# Designing a minibinder against a Spirosoma LytTR-type domain

This site asks a binder to bury exposed aromatic and aliphatic side chains while also satisfying the backbone groups and positive charges scattered among them. It lies mostly on the strands and loops of an HTH LytTR-type domain-containing protein from Spirosoma, and the binder is a 94-residue miniprotein. All structures and shifts in binding described here come from computation, not measurement.

Target sequence: MDTLLLPHFTTKRSVPVASIEYLEAMGNYTTVHLIGNKPMIVAITLKRFSERLPGFLRIHKGTLVNPDHIVAYKTRFTVTPYVQLSKDRQLAISRRQTKRLKPQLASFPWCTAKI

Starting binder: NKKRYVKERRNPEGNIVILYKDENGKYWAESIYPDDPEAKGSKLPIKKFYKLWLKSFDEEIREELKKVDLDDGEAVFDELQKAFEEQAEKERRQ

Initially, binder Leu44, Phe49 and Leu52 cover target Tyr29, while binder Trp53, Phe57 and Phe84 gather around target Phe9. Each step modifies the incumbent, the best design so far. Edited residues always belong to the binder.

## Step 1: Leu52 to Val

With Leu52 to Val, predicted affinity is far lower. The leucine, in the first helix, lies against target Met26, Tyr29 and Ile41, whereas the variant cannot be placed reliably. Valine is probably too short to span this patch, and it is also less suited to a helix. The starting design remains the incumbent.

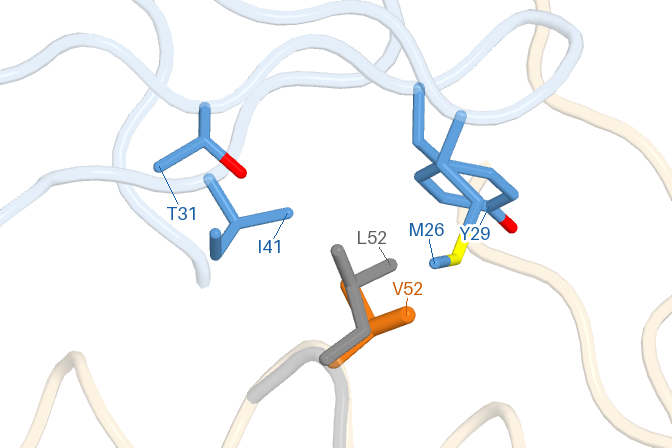
Leu52 to Val beside target Met26, Tyr29 and Ile41, with the old side chain gray, the new one orange and target residues blue. The close-ups each come from a single predicted structure, whose polar contacts are dashed; the text follows the consensus of the predictions, so the two can differ.

## Step 2: Lys40 to Ser and Ser56 to Asp

Lys40 to Ser with Ser56 to Asp gives a poorer predicted binder. Loop position 40 keeps its backbone hydrogen bond to target Ala43 and adds one to target Asn28. In the first helix, Ser56 only grazes the target, but Asp56 forms a salt bridge with target Lys38, bonds to His8 and presses against Phe9, Met40 and Ile41. Burying a charge there may cost more than these contacts repay, although neither edit is tested alone. Both are dropped.

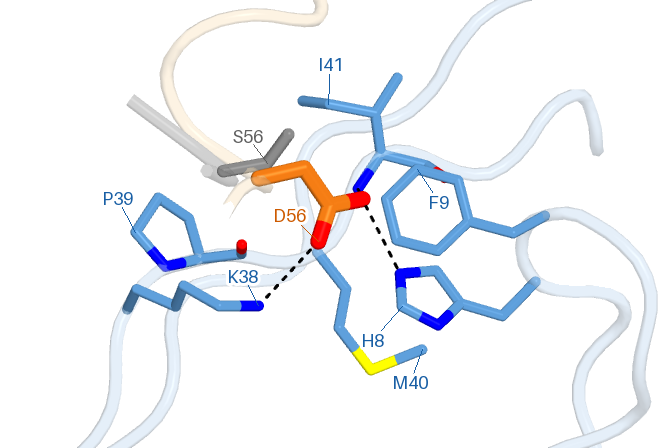
Ser56 to Asp among target His8, Phe9, Lys38 and Ile41.

## Step 3: Leu52 to Trp

Leu52 to Trp underperforms by a wide margin in silico. Leucine's fit against target Met26, Tyr29 and Ile41 gives way to an uncertain binding mode. Since both a smaller and a larger side chain fare badly, the space appears closely matched to leucine, which stays.

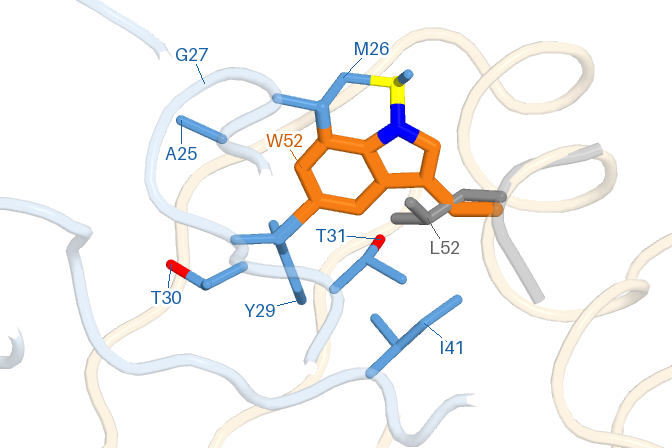
Leu52 to Trp near target Met26, Tyr29 and Ile41.

## Step 4: Trp53 to Tyr

The modelled interaction gets stronger with Trp53 to Tyr. This first-helix position keeps its contact with target Ile41 and gives up target Phe9. Binder Ser56 now meets that phenylalanine and bonds to the backbone of target Pro39, while binder Glu13 bonds to target Thr11. The smaller ring may let the helix settle better, outweighing contacts lost at target Asn28 and Met26. Tyr53 is carried forward.

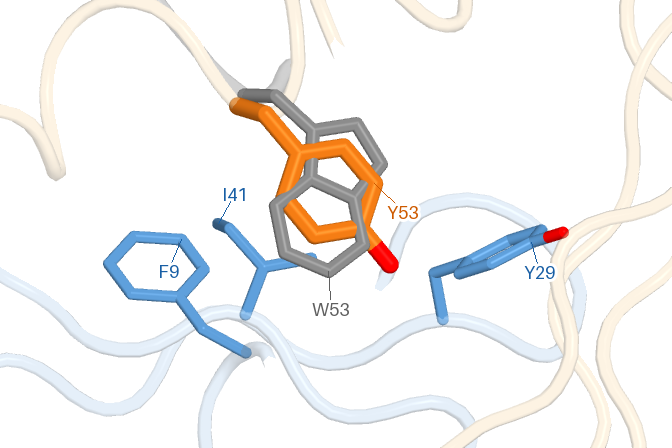
Trp53 to Tyr with target Phe9, Tyr29 and Ile41.

## Step 5: Glu13 to Tyr

The Glu13 to Tyr variant is expected to be a weaker binder. The loop glutamate's hydrogen bond to target Thr11 is exchanged for packing and a backbone bond with target Thr10. Elsewhere, binder Leu52 loses target Met26 and binder Ser56 loses its bond to target Pro39, suggesting that the ring disturbs the wider fit. Glu13 is retained.

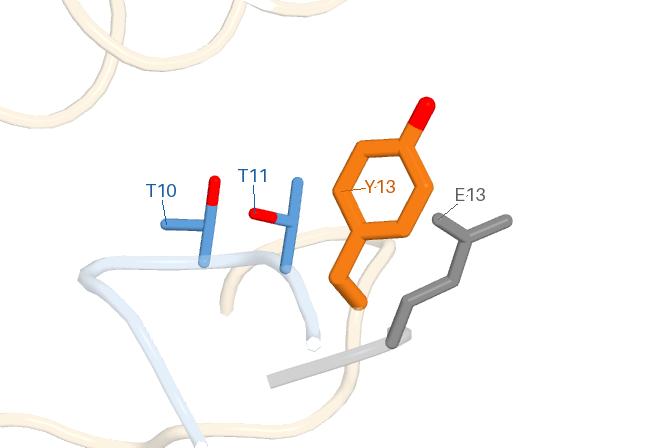
Glu13 to Tyr beside target Thr10 and Thr11.

## Step 6: Ala39 to Leu

Ala39 to Leu makes a much poorer predicted binder. The loop alanine rests on target Ile44, whereas leucine meets target Leu5, Pro7 and Lys12 in a shifted complex. Binder Ser31 and Phe49 both lose contacts with target Tyr29, so the added bulk seems to pull the binder off a useful anchor. The edit is discarded.

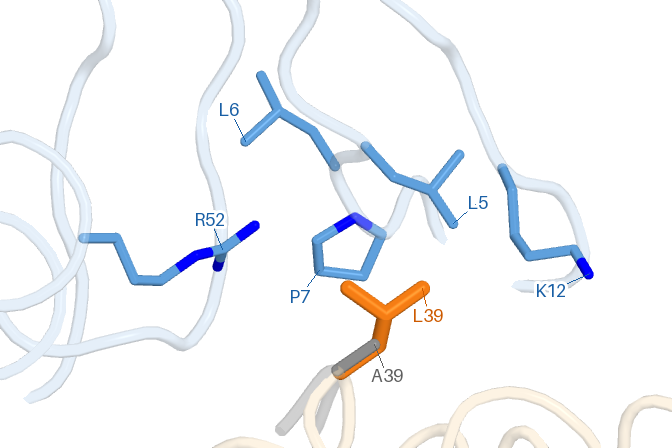
Ala39 to Leu near target Leu5, Pro7 and Lys12, with the old binder laid onto the new pose.

## Step 7: Asp36 to Leu and Ser42 to Asp

Predicted affinity is lower after Asp36 to Leu and Ser42 to Asp, both in loops. Asp36 has no stable partner in the incumbent, and Leu36 reaches target Pro7. Asp42 preserves serine's backbone bond to target Tyr29 and adds packing and a hydrogen bond with target Asn28. These gains do not explain the decline, and the pair is rejected.

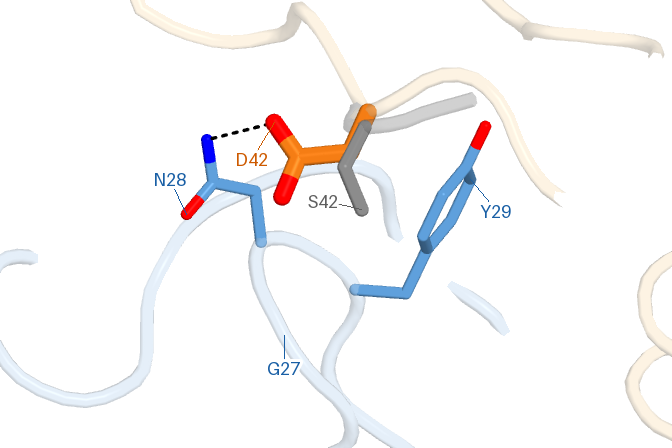
Ser42 to Asp beside target Gly27, Asn28 and Tyr29.

## Step 8: Ser31 to Gln, Ala39 to Ser and Ser42 to Asp

Together, Ser31 to Gln, Ala39 to Ser and Ser42 to Asp outperform the incumbent in silico. Position 31, in the third strand, keeps its backbone bond to target Tyr29. Ser39 trades contact with target Ile44 for a hydrogen bond to target Arg48, and Asp42 engages both the side chain and backbone of target Asn28. Binder Tyr33 also bonds to the backbone of target Ala43. The richer polar network plausibly helps, though no edit can be credited alone. All three are kept.

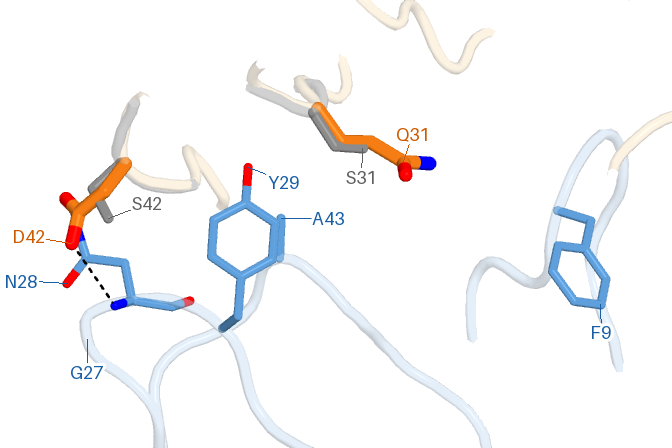
Ser42 to Asp and Ser31 to Gln with target Asn28, Tyr29 and Ala43.

## Step 9: Asp42 to Trp and Phe49 to Tyr

With Asp42 to Trp and Phe49 to Tyr, the modelled interaction gets far weaker. In the incumbent, Asp42 bonds to target Asn28 and Phe49, in the first helix, touches target Tyr29. The variant finds no dependable placement. An indole may crowd the target loop, or the new hydroxyl may be buried without a partner. Neither edit survives.

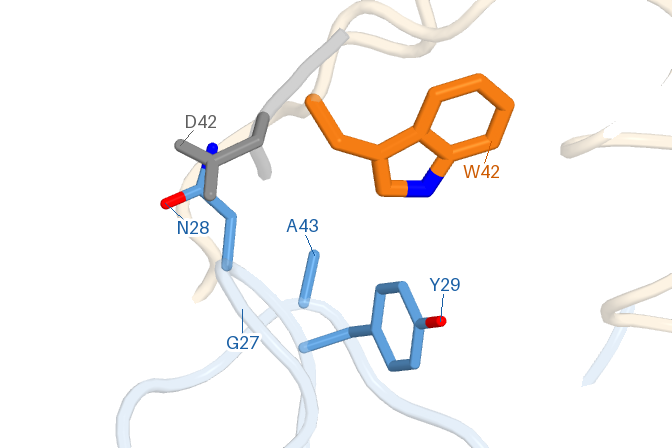
Asp42 to Trp near target Asn28, Tyr29 and Ala43.

## Step 10: Gln87 to Glu

Gln87 to Glu leaves predicted affinity essentially unchanged. This third-helix position still lies against target Phe9 and gains a salt bridge with target Lys38, perhaps offset by the cost of stripping water from the charges. The incumbent keeps Gln87.

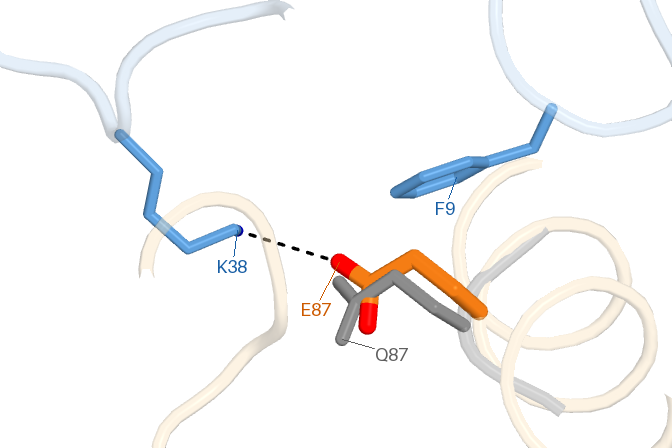
Gln87 to Glu with target Phe9 and Lys38.

## Step 11: Asp42 to Val, Leu44 to Val and Phe84 to Lys

A design with Asp42 to Val, Leu44 to Val and Phe84 to Lys is expected to be a much weaker binder. Val42 loses the hydrogen bonds to target Asn28, and nearby Val44 touches target Tyr29 but no longer Met26. In the third helix, Lys84 sets a charged side chain against target Phe9 in place of an aromatic ring. Any of these could contribute, and none is adopted.

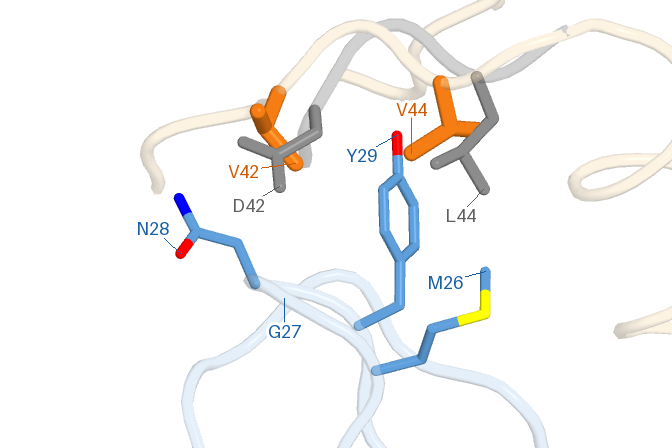
Asp42 to Val and Leu44 to Val beside target Met26, Asn28 and Tyr29.

## Step 12: Leu44 to Tyr, Tyr53 to Leu and Ala88 to His

The combination of Leu44 to Tyr, Tyr53 to Leu and Ala88 to His underperforms severely in silico. Beforehand, Leu44 covers target Met26 and Tyr29, Tyr53 meets target Ile41, and Ala88 only brushes target Thr10. Reshaping the hydrophobic contacts may spoil the fit, but no trustworthy complex emerges to show the cause. The incumbent stands.

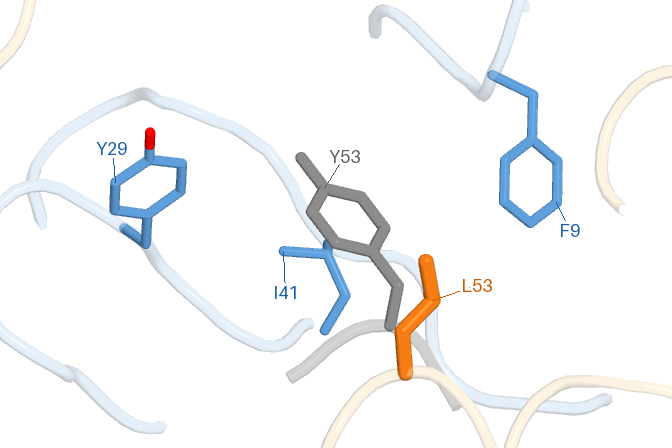
Tyr53 to Leu near target Phe9, Tyr29 and Ile41, with the variant laid onto the earlier pose.

## Step 13: Ala88 to Ile and Lys90 to Leu

Ala88 to Ile with Lys90 to Leu, both in the third helix, yields a better predicted binder. Where alanine hardly reaches the target, isoleucine fits against target His8, Phe9 and Thr11. Binder Asn15 gains a bond to the backbone of target Thr11, and binder Gln31 settles onto target Tyr29 and Ala43. Position 90 has no lasting contact before or after, so Ile88 is the likelier contributor, although it is not isolated. Both edits join the incumbent.

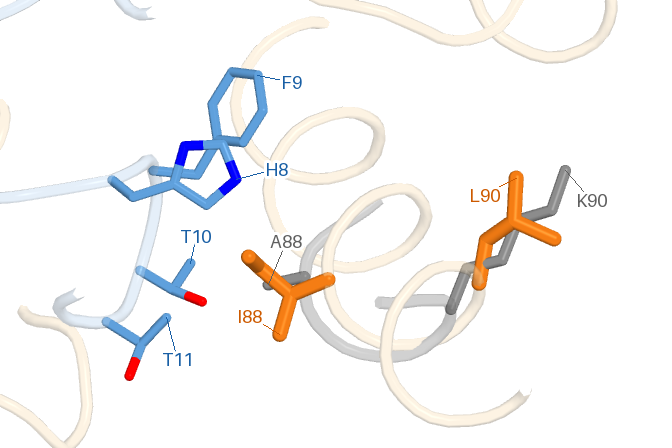
Ala88 to Ile and Lys90 to Leu with target His8, Phe9, Thr10 and Thr11.

## Step 14: Asp36 to Leu

On its own, Asp36 to Leu lowers predicted affinity. The aspartate now forms a salt bridge with target Arg48, which leucine exchanges for contact with target Pro7. The contacts just gained by binder Asn15 and Gln31 also disappear. Leu36 accompanied a decline in step 7 with no bridge to lose, so it may also seat the loop less well. Asp36 stays.

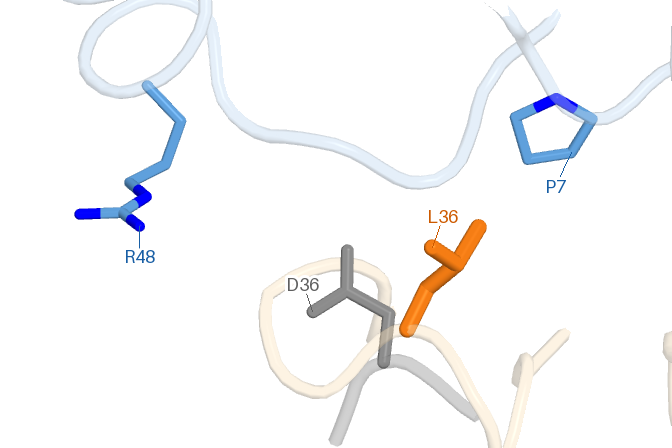
Asp36 to Leu with target Pro7 and Arg48.

## Step 15: Gln31 to Ala and Asp42 to Ser

The modelled interaction weakens with Gln31 to Ala and Asp42 to Ser. Both positions keep their backbone bonds to target Tyr29. However, Ala31 lacks glutamine's packing against target Tyr29 and Ala43, and Ser42 touches target Asn28 without hydrogen bonding. One or both of the longer side chains therefore seem useful, and both are retained.

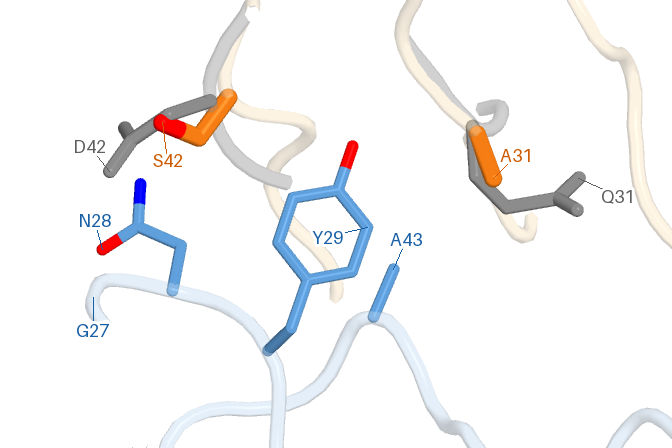
Asp42 to Ser and Gln31 to Ala near target Asn28, Tyr29 and Ala43.

## Step 16: Asn11 to Thr, Asp42 to Trp and Ile88 to Gln

Asn11 to Thr, Asp42 to Trp and Ile88 to Gln produce a far poorer predicted binder. In the incumbent, first-strand Asn11 touches target Thr10, Asp42 bonds to target Asn28, and Ile88 sits against target His8, Phe9 and Thr11. The variant has no well-defined binding mode, as in step 9, which casts suspicion on the shared Trp42 without isolating it. The edits are set aside.

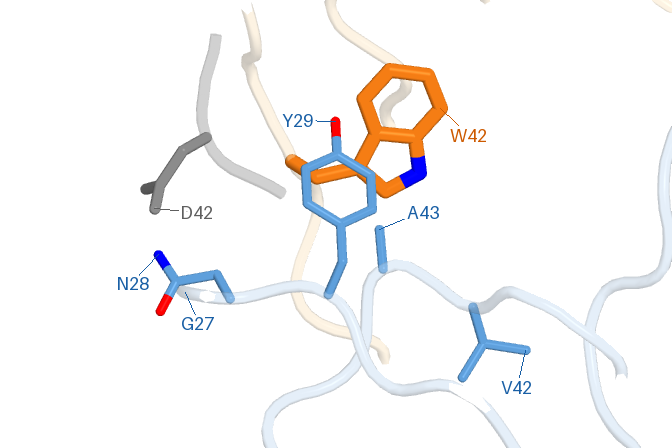
Asp42 to Trp near target Asn28, Tyr29 and Ala43, with the variant laid onto the earlier pose.

## The resulting design

The best design comes from step 13 and carries Ser31 to Gln, Ala39 to Ser, Ser42 to Asp, Trp53 to Tyr, Ala88 to Ile and Lys90 to Leu. Its interface is confidently modelled, and its predicted affinity is far higher than at the start.

Final binder: NKKRYVKERRNPEGNIVILYKDENGKYWAEQIYPDDPESKGDKLPIKKFYKLYLKSFDEEIREELKKVDLDDGEAVFDELQKAFEEQIELERRQ

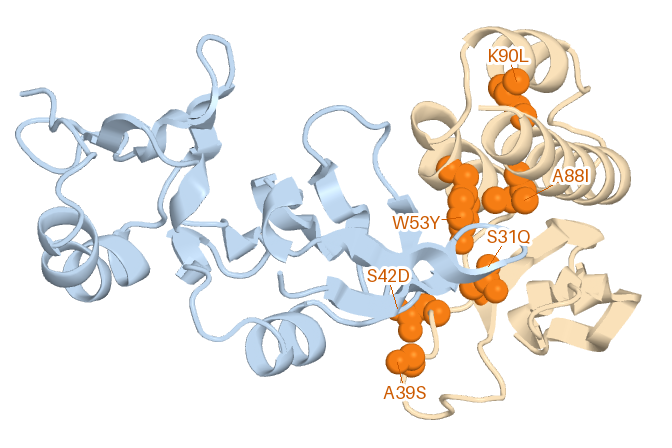
The whole final complex, with the target pale blue, the binder pale orange and side chains that differ from the start as orange spheres.

## What this target wants from a binder

The predictions favor closely fitted cover over two hydrophobic patches. Target Met26, Tyr29 and Ile41 are best served by leucine at binder position 52, supported by Leu44 and Phe49, with tyrosine preferred to tryptophan at 53. Target Phe9 is enclosed by binder Phe57, Phe84 and Ile88, though their separate contributions are untested.

Around these patches, the favored designs supply polar partners: binder Asp42 for target Asn28, binder Asp36 for target Arg48, and backbone hydrogen bonds from binder positions 31 and 42 to target Tyr29 and from 40 to target Ala43. Binder Gln31, Ser39 and Asp42 are supported as a group.

The predictions disfavor valine or tryptophan at binder position 52, leucine at 36 or 39, tyrosine at 13 and, within combined edits, tryptophan or valine at 42. Extra contacts alone do not ensure higher predicted affinity, and they appear most useful when they preserve the packing around target Tyr29 and Phe9.